Interviewer: The target is trans-L-3-hydroxyproline dehydratase from Pteriomorphia, possibly a single domain of it.

Target sequence: MPLTLPVKVSTTEMHTGGEPCRIVESGLPVLQGATLLDKINYMRNNLDEYRRLLMWEPRGHSDMFGMLLVTPDIESCDFACIFIHNEGCSTMCGHALIAFGRYAIEKGLVKTITSPETRVNIQCPCGPVTAYVTYDGKSTSAVRFQSVPCFVFKTGSDLHFCLE

Starting minibinder: MKLLDPLYIGSKLIAPFDEEVLAILRAHLRGAKITSIRREGNRIIVRYKYPKSDREYTMIYELN

Folding the sequences together gives this model.
């Protein structure tokens, strides 16, 4: 189904080491579903035109990567993320999580900010991840994270991997 | 950065923009040819084309 104009989608454009990350702030219809996986399925089945709008030329390219912020379904997580790219959705993206960790702190979205390191608990499709963001009281810098063990599975044409 | 269509690169961009802005532009316009870029206050206005098309697009970045 084609998008009905006008369409307004707000994003923050970031990169990690030259790899792009488009963080979607608003403008998509509400993703339906009780769990993160339900919301991912809703995105695939009902909102794929928004993914193409954001990821394909002229606004994106074959290497563009994006992230949707949604309400977590795990109590210990502060945020939940859906990763999108040119061909579909993925279960994990390290460069996107690095960008998001910095974004969340710099935008004031994290409740408890600590220095020299702030902890951000993020629900990803492959499980919860804790990002540890170096923060000096004014700006963010290095990000490291600890993920649960992942497994490779195939969804449509996608392959999903754990990060180190 | 907000809902603004960014991005362009030309030789004239060179001097006034810091390294992080250039890194974002390179990442987000991979494969495009930028035909003009200018700064208006906290906005960067970029025009660009892809090689396969005569269409020219405009993106506007808002710096934070």
């Amino acid at each position: 189904m084609p998008l009905t104009l006008p369409v307004k989608v707000s994003t923050t454009e970031m990169h990690t080491g030259g790899e792009p990350c488009r963080i979607v702030e608003s403008g998509l219809p509400v993703l339906q579903g009780a769990t993160l996986l339900d919301k991912i399925n809703y995105m695939r089945n009902n909102l794929d035109e928004y993914r193409r709008l954001l990821m394909w030329e002229p606004r994106g390219h074959s290497d563009m990567f994006g992230m949707l912020l949604v309400t977590p379904d795990i109590e210990s997580c502060d945020f939940a993320c859906i990763f999108i790219h040119n061909e579909g959705c993925s279960t994990m993206c390290g460069h996107a999580l690095i960008a998001f960790g910095r974004y969340a702190i710099e935008k004031g979205l994290v409740k408890t900010i600590t220095s020299p390191e702030t902890r951000v608990n993020i629900q990803c499709p492959c499980g919860p991840v804790t990002a540890y963001v170096t923060y000096d009281g004014k700006s963010t810098s290095a990000v490291r994270f600890q993920s649960v063990p992942c497994f490779v599975f195939k969804t449509g044409s996608d392959l999903h991997f754990c990060l180190e | 950065m907000k809902l603004l269509d960014p991005l362009y690169i030309g030789s004239k961009l060179i001097a006034p923009f810091d390294e992080e802005v250039l890194a974002i532009l390179r990442a987000h316009l991979r494969g495009a040819k930028i035909t003009s870029i200018r700064r208006e206050g906290n906005r960067i206005i970029v025009r660009y084309k892809y090689p396969k098309s005569d269409r020219e697009y405009t993106m506007i970045y808002e710096l934070n």

Designer: All structures here are computed, and so is every verdict on whether a change helps, harms or preserves binding; none is measured.

Interviewer: The first candidate changes the binder's Arg30 to Asp and Tyr50 to His. What happens?

Designer: Predicted binding is sharply reduced, and the binder finds no reliable placement. In the starting design, loop residue Arg30 forms salt bridges with the target's Glu19 and Asp63, while Tyr50 rests against target Glu57 and Pro58 and hydrogen bonds to nearby backbone. Aspartate would face like charges, and histidine offers a shorter reach, so either could be responsible. The start remains the working design.

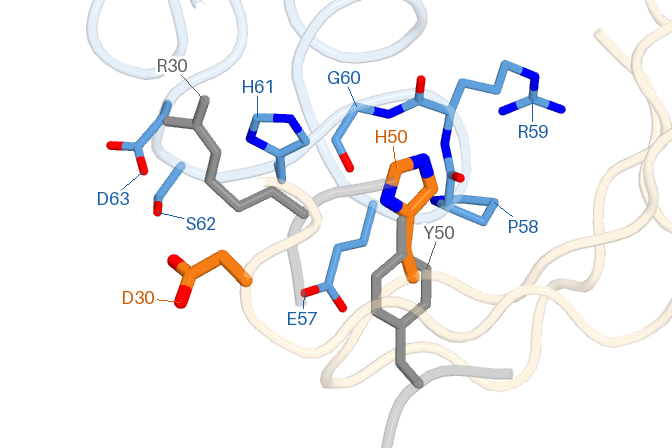
Arg30 to Asp and Tyr50 to His on the earlier pose near target Glu57, Pro58 and Asp63, with old side chains gray, new ones orange and target residues blue. Dashes in these pictures mark polar contacts in a single prediction; the text goes by what most predictions agree on, which may be fewer bonds.

Interviewer: What about Ile9 to Leu with Gly10 to Glu, in the binder's first strand?

Designer: The modelled interaction gets stronger. Neither position had a lasting contact before. Leu9 now nestles against the target's Val9, Thr11 and Arg59. Glu10 makes a salt bridge with target Lys8, a hydrogen bond to Ser10, and backbone hydrogen bonds with Val9 and Thr11. The binder's Tyr8 also gains backbone pairing, and its Lys12 a salt bridge to target Glu25. Replacing flexible glycine may help the two strands join as a sheet. Both substitutions enter the working design.

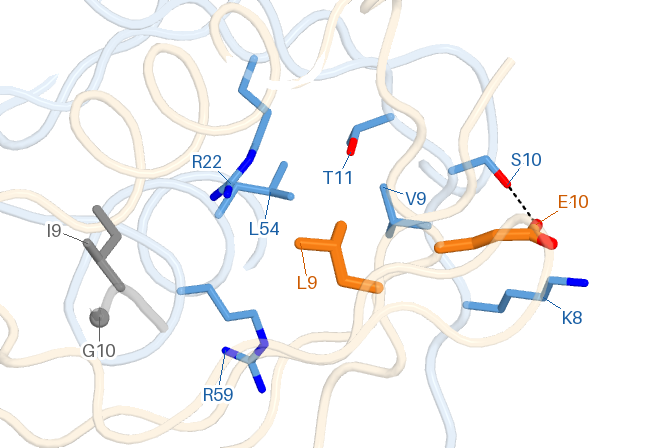
Ile9 to Leu and Gly10 to Glu near target Lys8, Val9, Thr11 and Arg59, with the old binder laid onto the new pose.

Interviewer: Suppose Leu9 goes to Val, Glu20 to Ile and Ala27 to Ser.

Designer: Computed binding goes down steeply, with no dependable pose. Valine shortens the strand's hydrophobic contact, and isoleucine cannot reproduce Glu20's hydrogen bond to target His15. Serine adds a polar group where the binder's helix lies close to target Gly18 and Pro20. Their effects can't be separated, and none is kept.

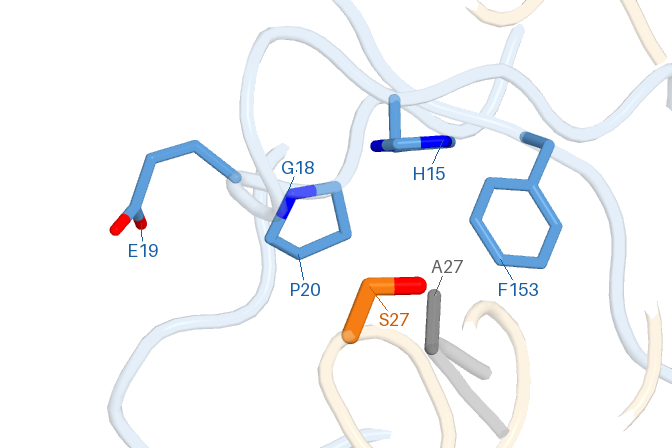
Ala27 to Ser beside target Gly18, Glu19 and Pro20.

Interviewer: And Asp5 to Asn together with Ala27 to Pro?

Designer: The modelled interaction gets much weaker, and the complex is too uncertain to read. Asparagine removes the charge that pairs the binder's Asp5 with target Arg59. Proline may distort the helix where Ala27's backbone hydrogen bonds to target His61. Both are dropped.

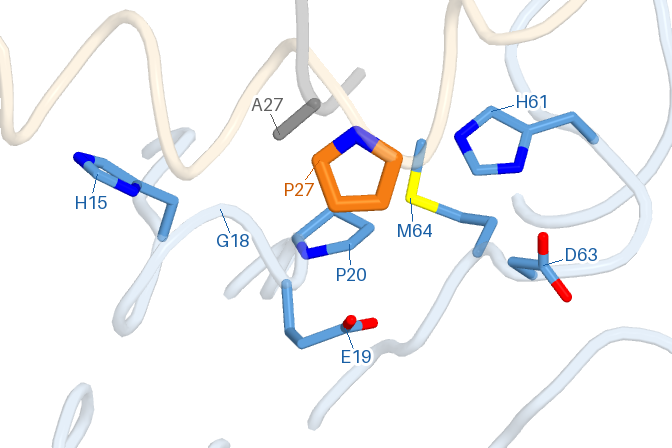
Ala27 to Pro on the earlier pose, near target Pro20 and His61.

Interviewer: How do Glu10 to Arg, Ala27 to Ile and Tyr48 to Phe fare?

Designer: Predicted binding is reduced, and the binder docks differently. Arg10 holds none of the glutamate's contacts, perhaps because target Lys8 repels it. Ile27 leaves target Pro20 and only grazes Ser90, Thr91 and Met92. Phe48, lacking the hydroxyl that bonded to the backbone of target Pro58, lies against Ile98 instead. The working design stands.

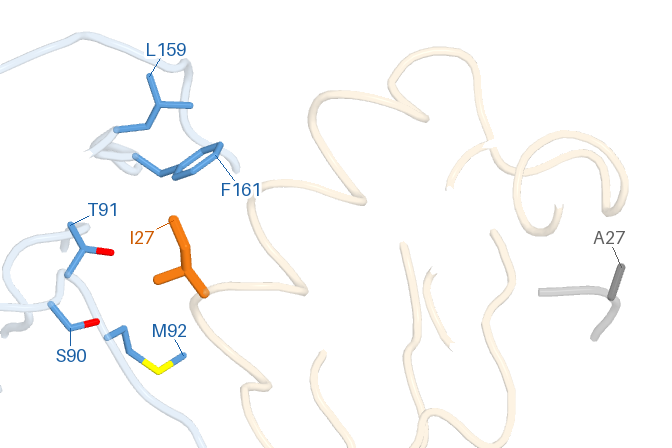
Ala27 to Ile near target Ser90, Thr91 and Met92, with the old binder laid onto the new pose.

Interviewer: What comes of Lys12 to Glu with Tyr48 to Phe?

Designer: A large drop in computed binding, with no trustworthy placement. The binder's Lys12 sits near target Lys107, so an acid might seem attractive, but it would turn the salt bridge with target Glu25 into a repulsion. The Tyr48 hydroxyl goes too, so the cause is unresolved. Neither carries forward.

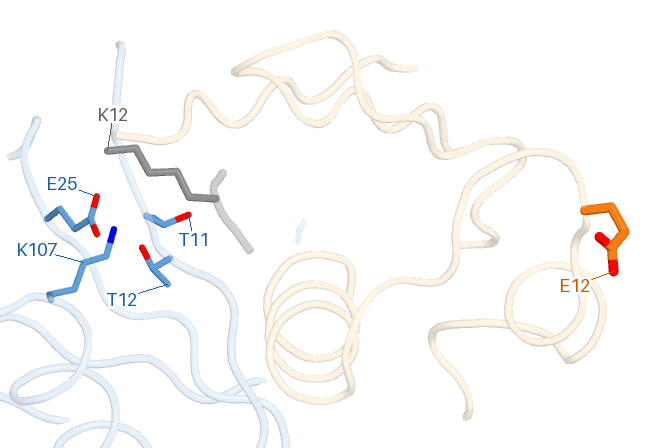
Lys12 to Glu on the earlier pose, near target Glu25 and Lys107.

Interviewer: Next come Pro6 to Ala and Ile14 to Met.

Designer: Predicted binding is improved. At the end of the binder's strand, Ile14 touched target Thr12 and Lys107. Met14 pairs its backbone with target Glu13 and reaches Met14, Arg102, Tyr103 and Glu106 on the target, a patch that plausibly suits a long, flexible side chain. Ala6 retains the backbone bond to target Val7, and the binder's Leu4 gains a hydrogen bond to Arg59. The pair is adopted and shares the credit.

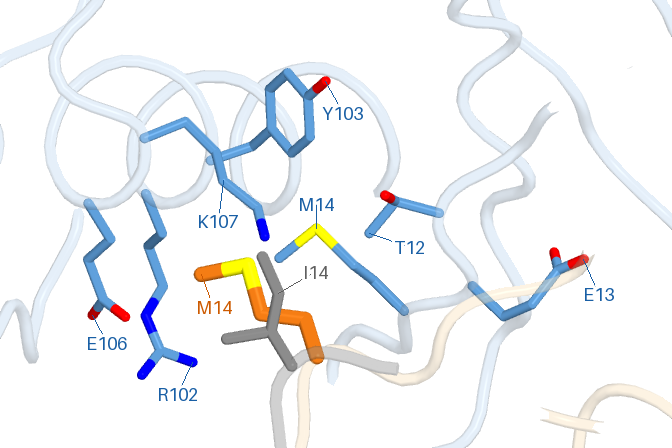
Ile14 to Met among target Met14, Arg102, Tyr103 and Glu106.

Interviewer: What follows from Glu10 to Val, His28 to Asn and Tyr48 to Phe?

Designer: Computed binding goes down heavily, and no convincing pose emerges. The binder's His28 sits among target Glu13, Pro20, Arg22 and Met64 and hydrogen bonds to the backbone of target Met14. Asparagine probably fills that space less well. Valine forfeits the salt bridge to target Lys8, and phenylalanine the bond to Pro58. All are discarded.

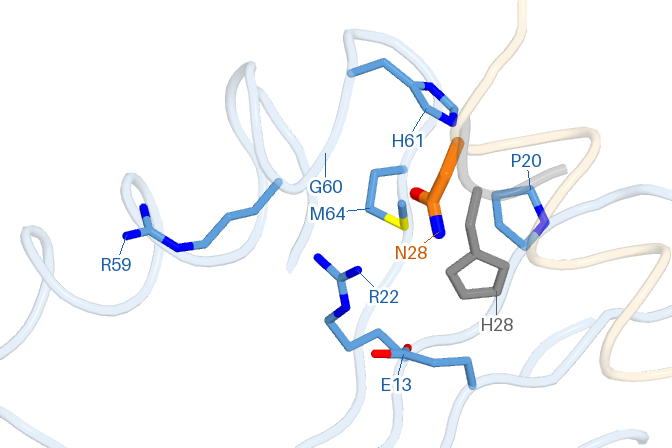
His28 to Asn on the earlier pose, near target Glu13, Pro20, Arg22 and Met64.

Interviewer: Consider Pro16 to Arg and Ala23 to Met.

Designer: Predicted binding is essentially unchanged. Pro16, in a binder loop, had no stable contact, and arginine merely brushes target Ser139. Met23 leans on target His15 as alanine did, so its extra length seems to add little. The working design stays as it is.

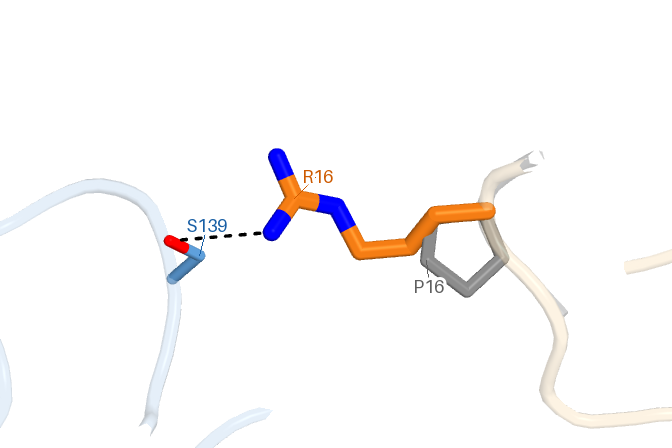
Pro16 to Arg beside target Ser139.

Interviewer: And if Pro16 to Arg comes with Tyr50 to Trp and Asn64 to Gln?

Designer: Then computed binding goes up. Trp50 keeps the tyrosine's contacts with target Glu57 and Pro58, spreads over Gly60 and His61, and hydrogen bonds to Pro58's backbone. Its broader ring appears to suit this loop. Arg16 now makes a salt bridge with target Glu106, and the longer Gln64 turns a glancing contact with target Lys107 into a hydrogen bond. All three are kept, though their separate contributions are unknown.

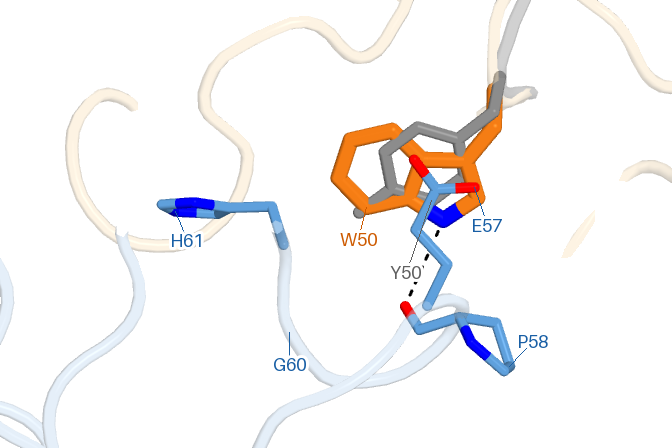
Tyr50 to Trp against target Glu57, Pro58, Gly60 and His61.

Interviewer: What do Phe17 to Asn and Glu20 to Asp do?

Designer: They make the modelled interaction stronger. By now the binder's Glu20 has left target His15 for a salt bridge with Arg102, and the shorter Asp20 restores the His15 hydrogen bond. The binder's Leu3 also gains contact with target Leu53. Position 17 has no lasting contact either way, so the contacts don't explain any part it plays. Both join the working design.

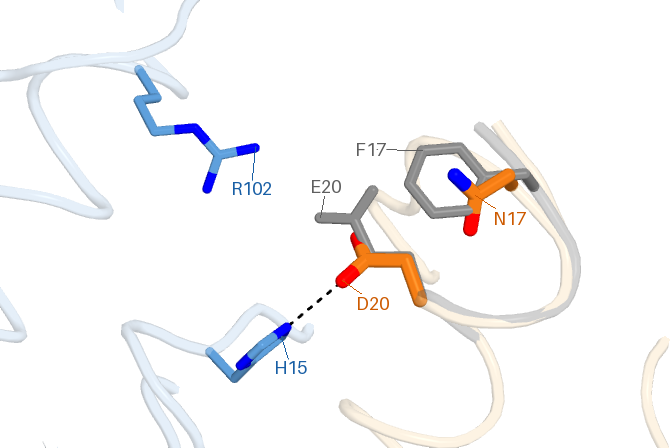
Glu20 to Asp and Phe17 to Asn, with target His15 and Arg102.

Interviewer: Take Ser11 to Ala with Ala23 to Met.

Designer: Predicted binding is greatly reduced, and the pose shifts. In the binder's strand, Ser11 hydrogen bonded to target Thr11 and Glu13; alanine holds neither. Met23 also loses touch with target His15. Since methionine was tolerated there earlier, the missing hydroxyl is the likelier cause. Neither is retained.

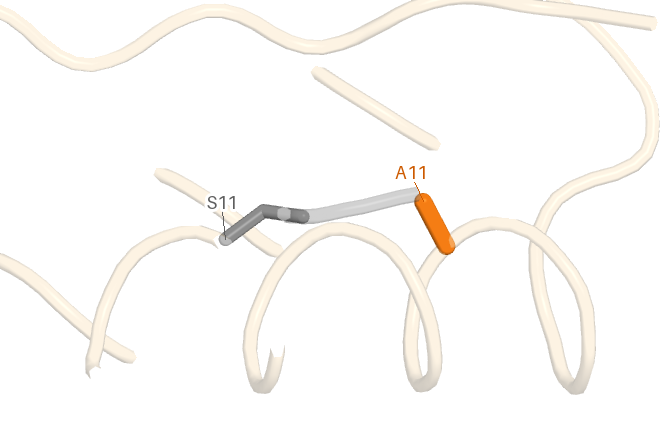
Ser11 to Ala, with the old binder laid onto the new pose and no target residue close enough to draw.

Interviewer: How about Ala15 to Pro, Lys52 to Arg and Met59 to Gln?

Designer: Computed binding holds about level. Pro15 just skims target Arg102, position 52 stays out of steady contact, and Gln59 gives up a faint touch on target Arg22. These positions seem peripheral, and the substitutions are left out.

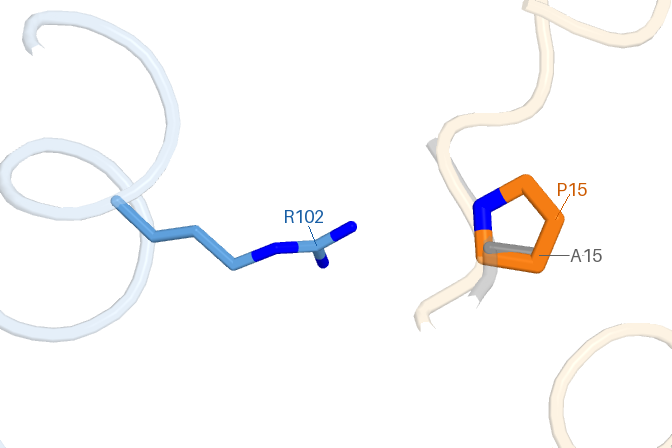
Ala15 to Pro near target Arg102.

Interviewer: What if Ala23 to Met is paired with Met59 to Gln?

Designer: The modelled interaction is much the same, so the working design remains. Met23 rests on target His15 as alanine does, and Gln59 makes no lasting contact. That adds to the suspicion that losing Ser11 caused the earlier drop.

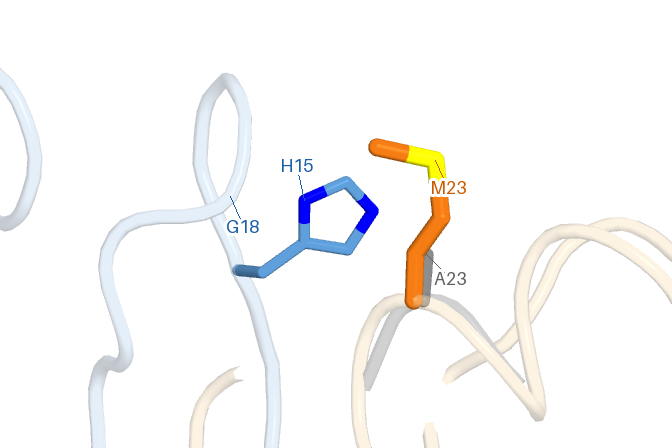
Ala23 to Met near target His15 and Gly18.

Interviewer: Now His28 to Tyr, Trp50 to Lys and Met59 to Trp.

Designer: The modelled interaction gets far weaker. Tyr28 gains a hydrogen bond to target Arg22 but loses histidine's bonds to Glu13 and the Met14 backbone, along with its contact with Pro20. Lys50 forms a salt bridge with target Glu57 but covers less of that loop, and Trp59 reaches target Glu13. The new contacts apparently don't repay the lost fit, and all three are set aside.

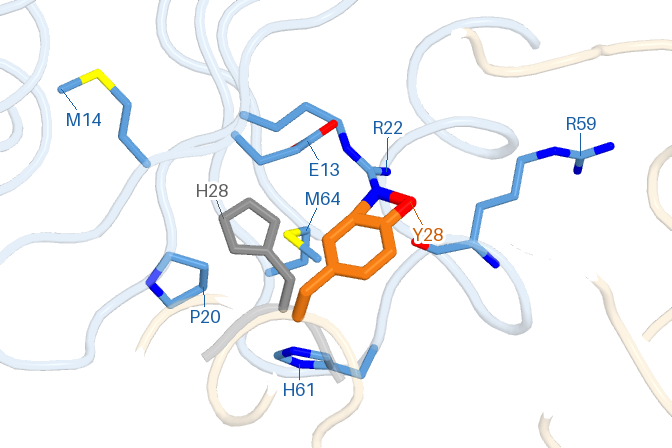
His28 to Tyr among target Glu13, Met14, Pro20 and Arg22.

Interviewer: What is the result of Ala6 to Leu and Arg30 to His?

Designer: Little difference in predicted binding, and neither is adopted. Leu6 adds contacts with target Leu3, Thr4 and Pro6. His30 still touches target His61 but loses the salt bridges to Glu19 and Asp63. Gain and loss may cancel, or those bridges may matter less than they appear to.

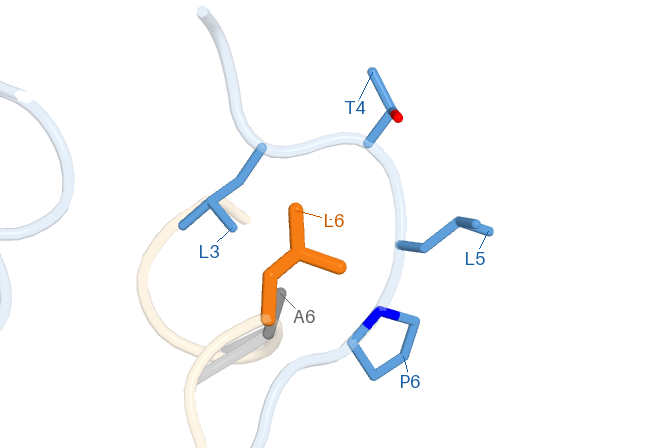
Ala6 to Leu beside target Leu3, Thr4 and Pro6.

Interviewer: And Met14 to Tyr, Arg16 to Trp and Tyr57 to Leu?

Designer: Computed binding goes down. Both new rings hydrogen bond to target Glu106, but Tyr14 loses methionine's contacts with target Arg102 and Tyr103, and Trp16 loses arginine's bond to the Thr140 backbone. Leu57 still meets target Pro58. Crowding by two large rings is possible, though the contacts don't settle it. None is kept.

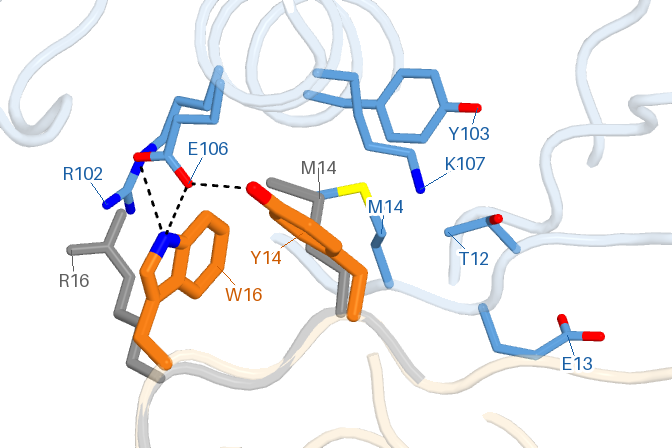
Met14 to Tyr and Arg16 to Trp near target Arg102, Tyr103 and Glu106.

Interviewer: What about Leu4 to Tyr with Met14 to His?

Designer: Predicted binding is roughly preserved. Tyr4 stays against target Leu53 but loses the backbone bond to Arg59. His14 keeps the strand pairing and trades contacts with target Arg102 and Tyr103 for a hydrogen bond to Glu106, perhaps an even exchange. The working design is unaltered.

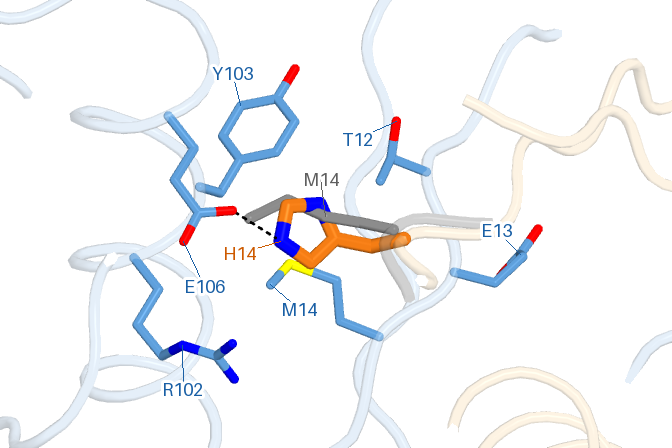
Met14 to His near target Arg102, Tyr103 and Glu106.

Interviewer: Which design comes out best overall?

Designer: The one completed by Phe17 to Asn and Glu20 to Asp, which also carries Ala6, Leu9, Glu10, Met14, Arg16, Trp50 and Gln64. Its predicted binding is far stronger than the start's, and its interface is confidently modelled.

Final sequence: MKLLDALYLESKLMARNDEDVLAILRAHLRGAKITSIRREGNRIIVRYKWPKSDREYTMIYELQ

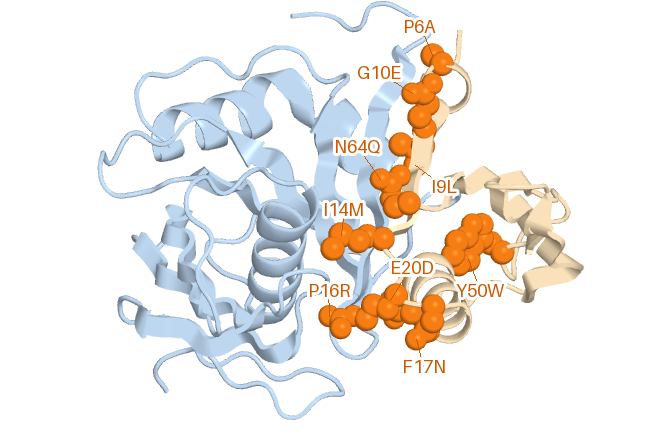
The final complex, with the target pale blue, the binder pale orange and side chains that differ from the start as orange spheres.

Interviewer: So what does this target want from a binder?

Designer: The predictions favor a strand paired with the target's own, from Val7 to Glu13. Along it, the binder does well with hydrophobic Leu9, acidic Glu10 facing target Lys8, a hydroxyl at Ser11, basic Lys12 facing target Glu25, and flexible Met14, although histidine may serve there. In the helix, they favor Asp20 at target His15, a small Ala27 against Pro20, and His28 bonding to Glu13. The target loop around Pro58 suits the broad ring of Trp50 and the hydroxyl of Tyr48.

The predictions argue against reversing the charge at binder positions 10, 12 or 30, removing the hydroxyls at 11 or 48, replacing Ala27 or His28, and shrinking the ring at 50. Each warning rests on combined substitutions, so no single one is proven harmful.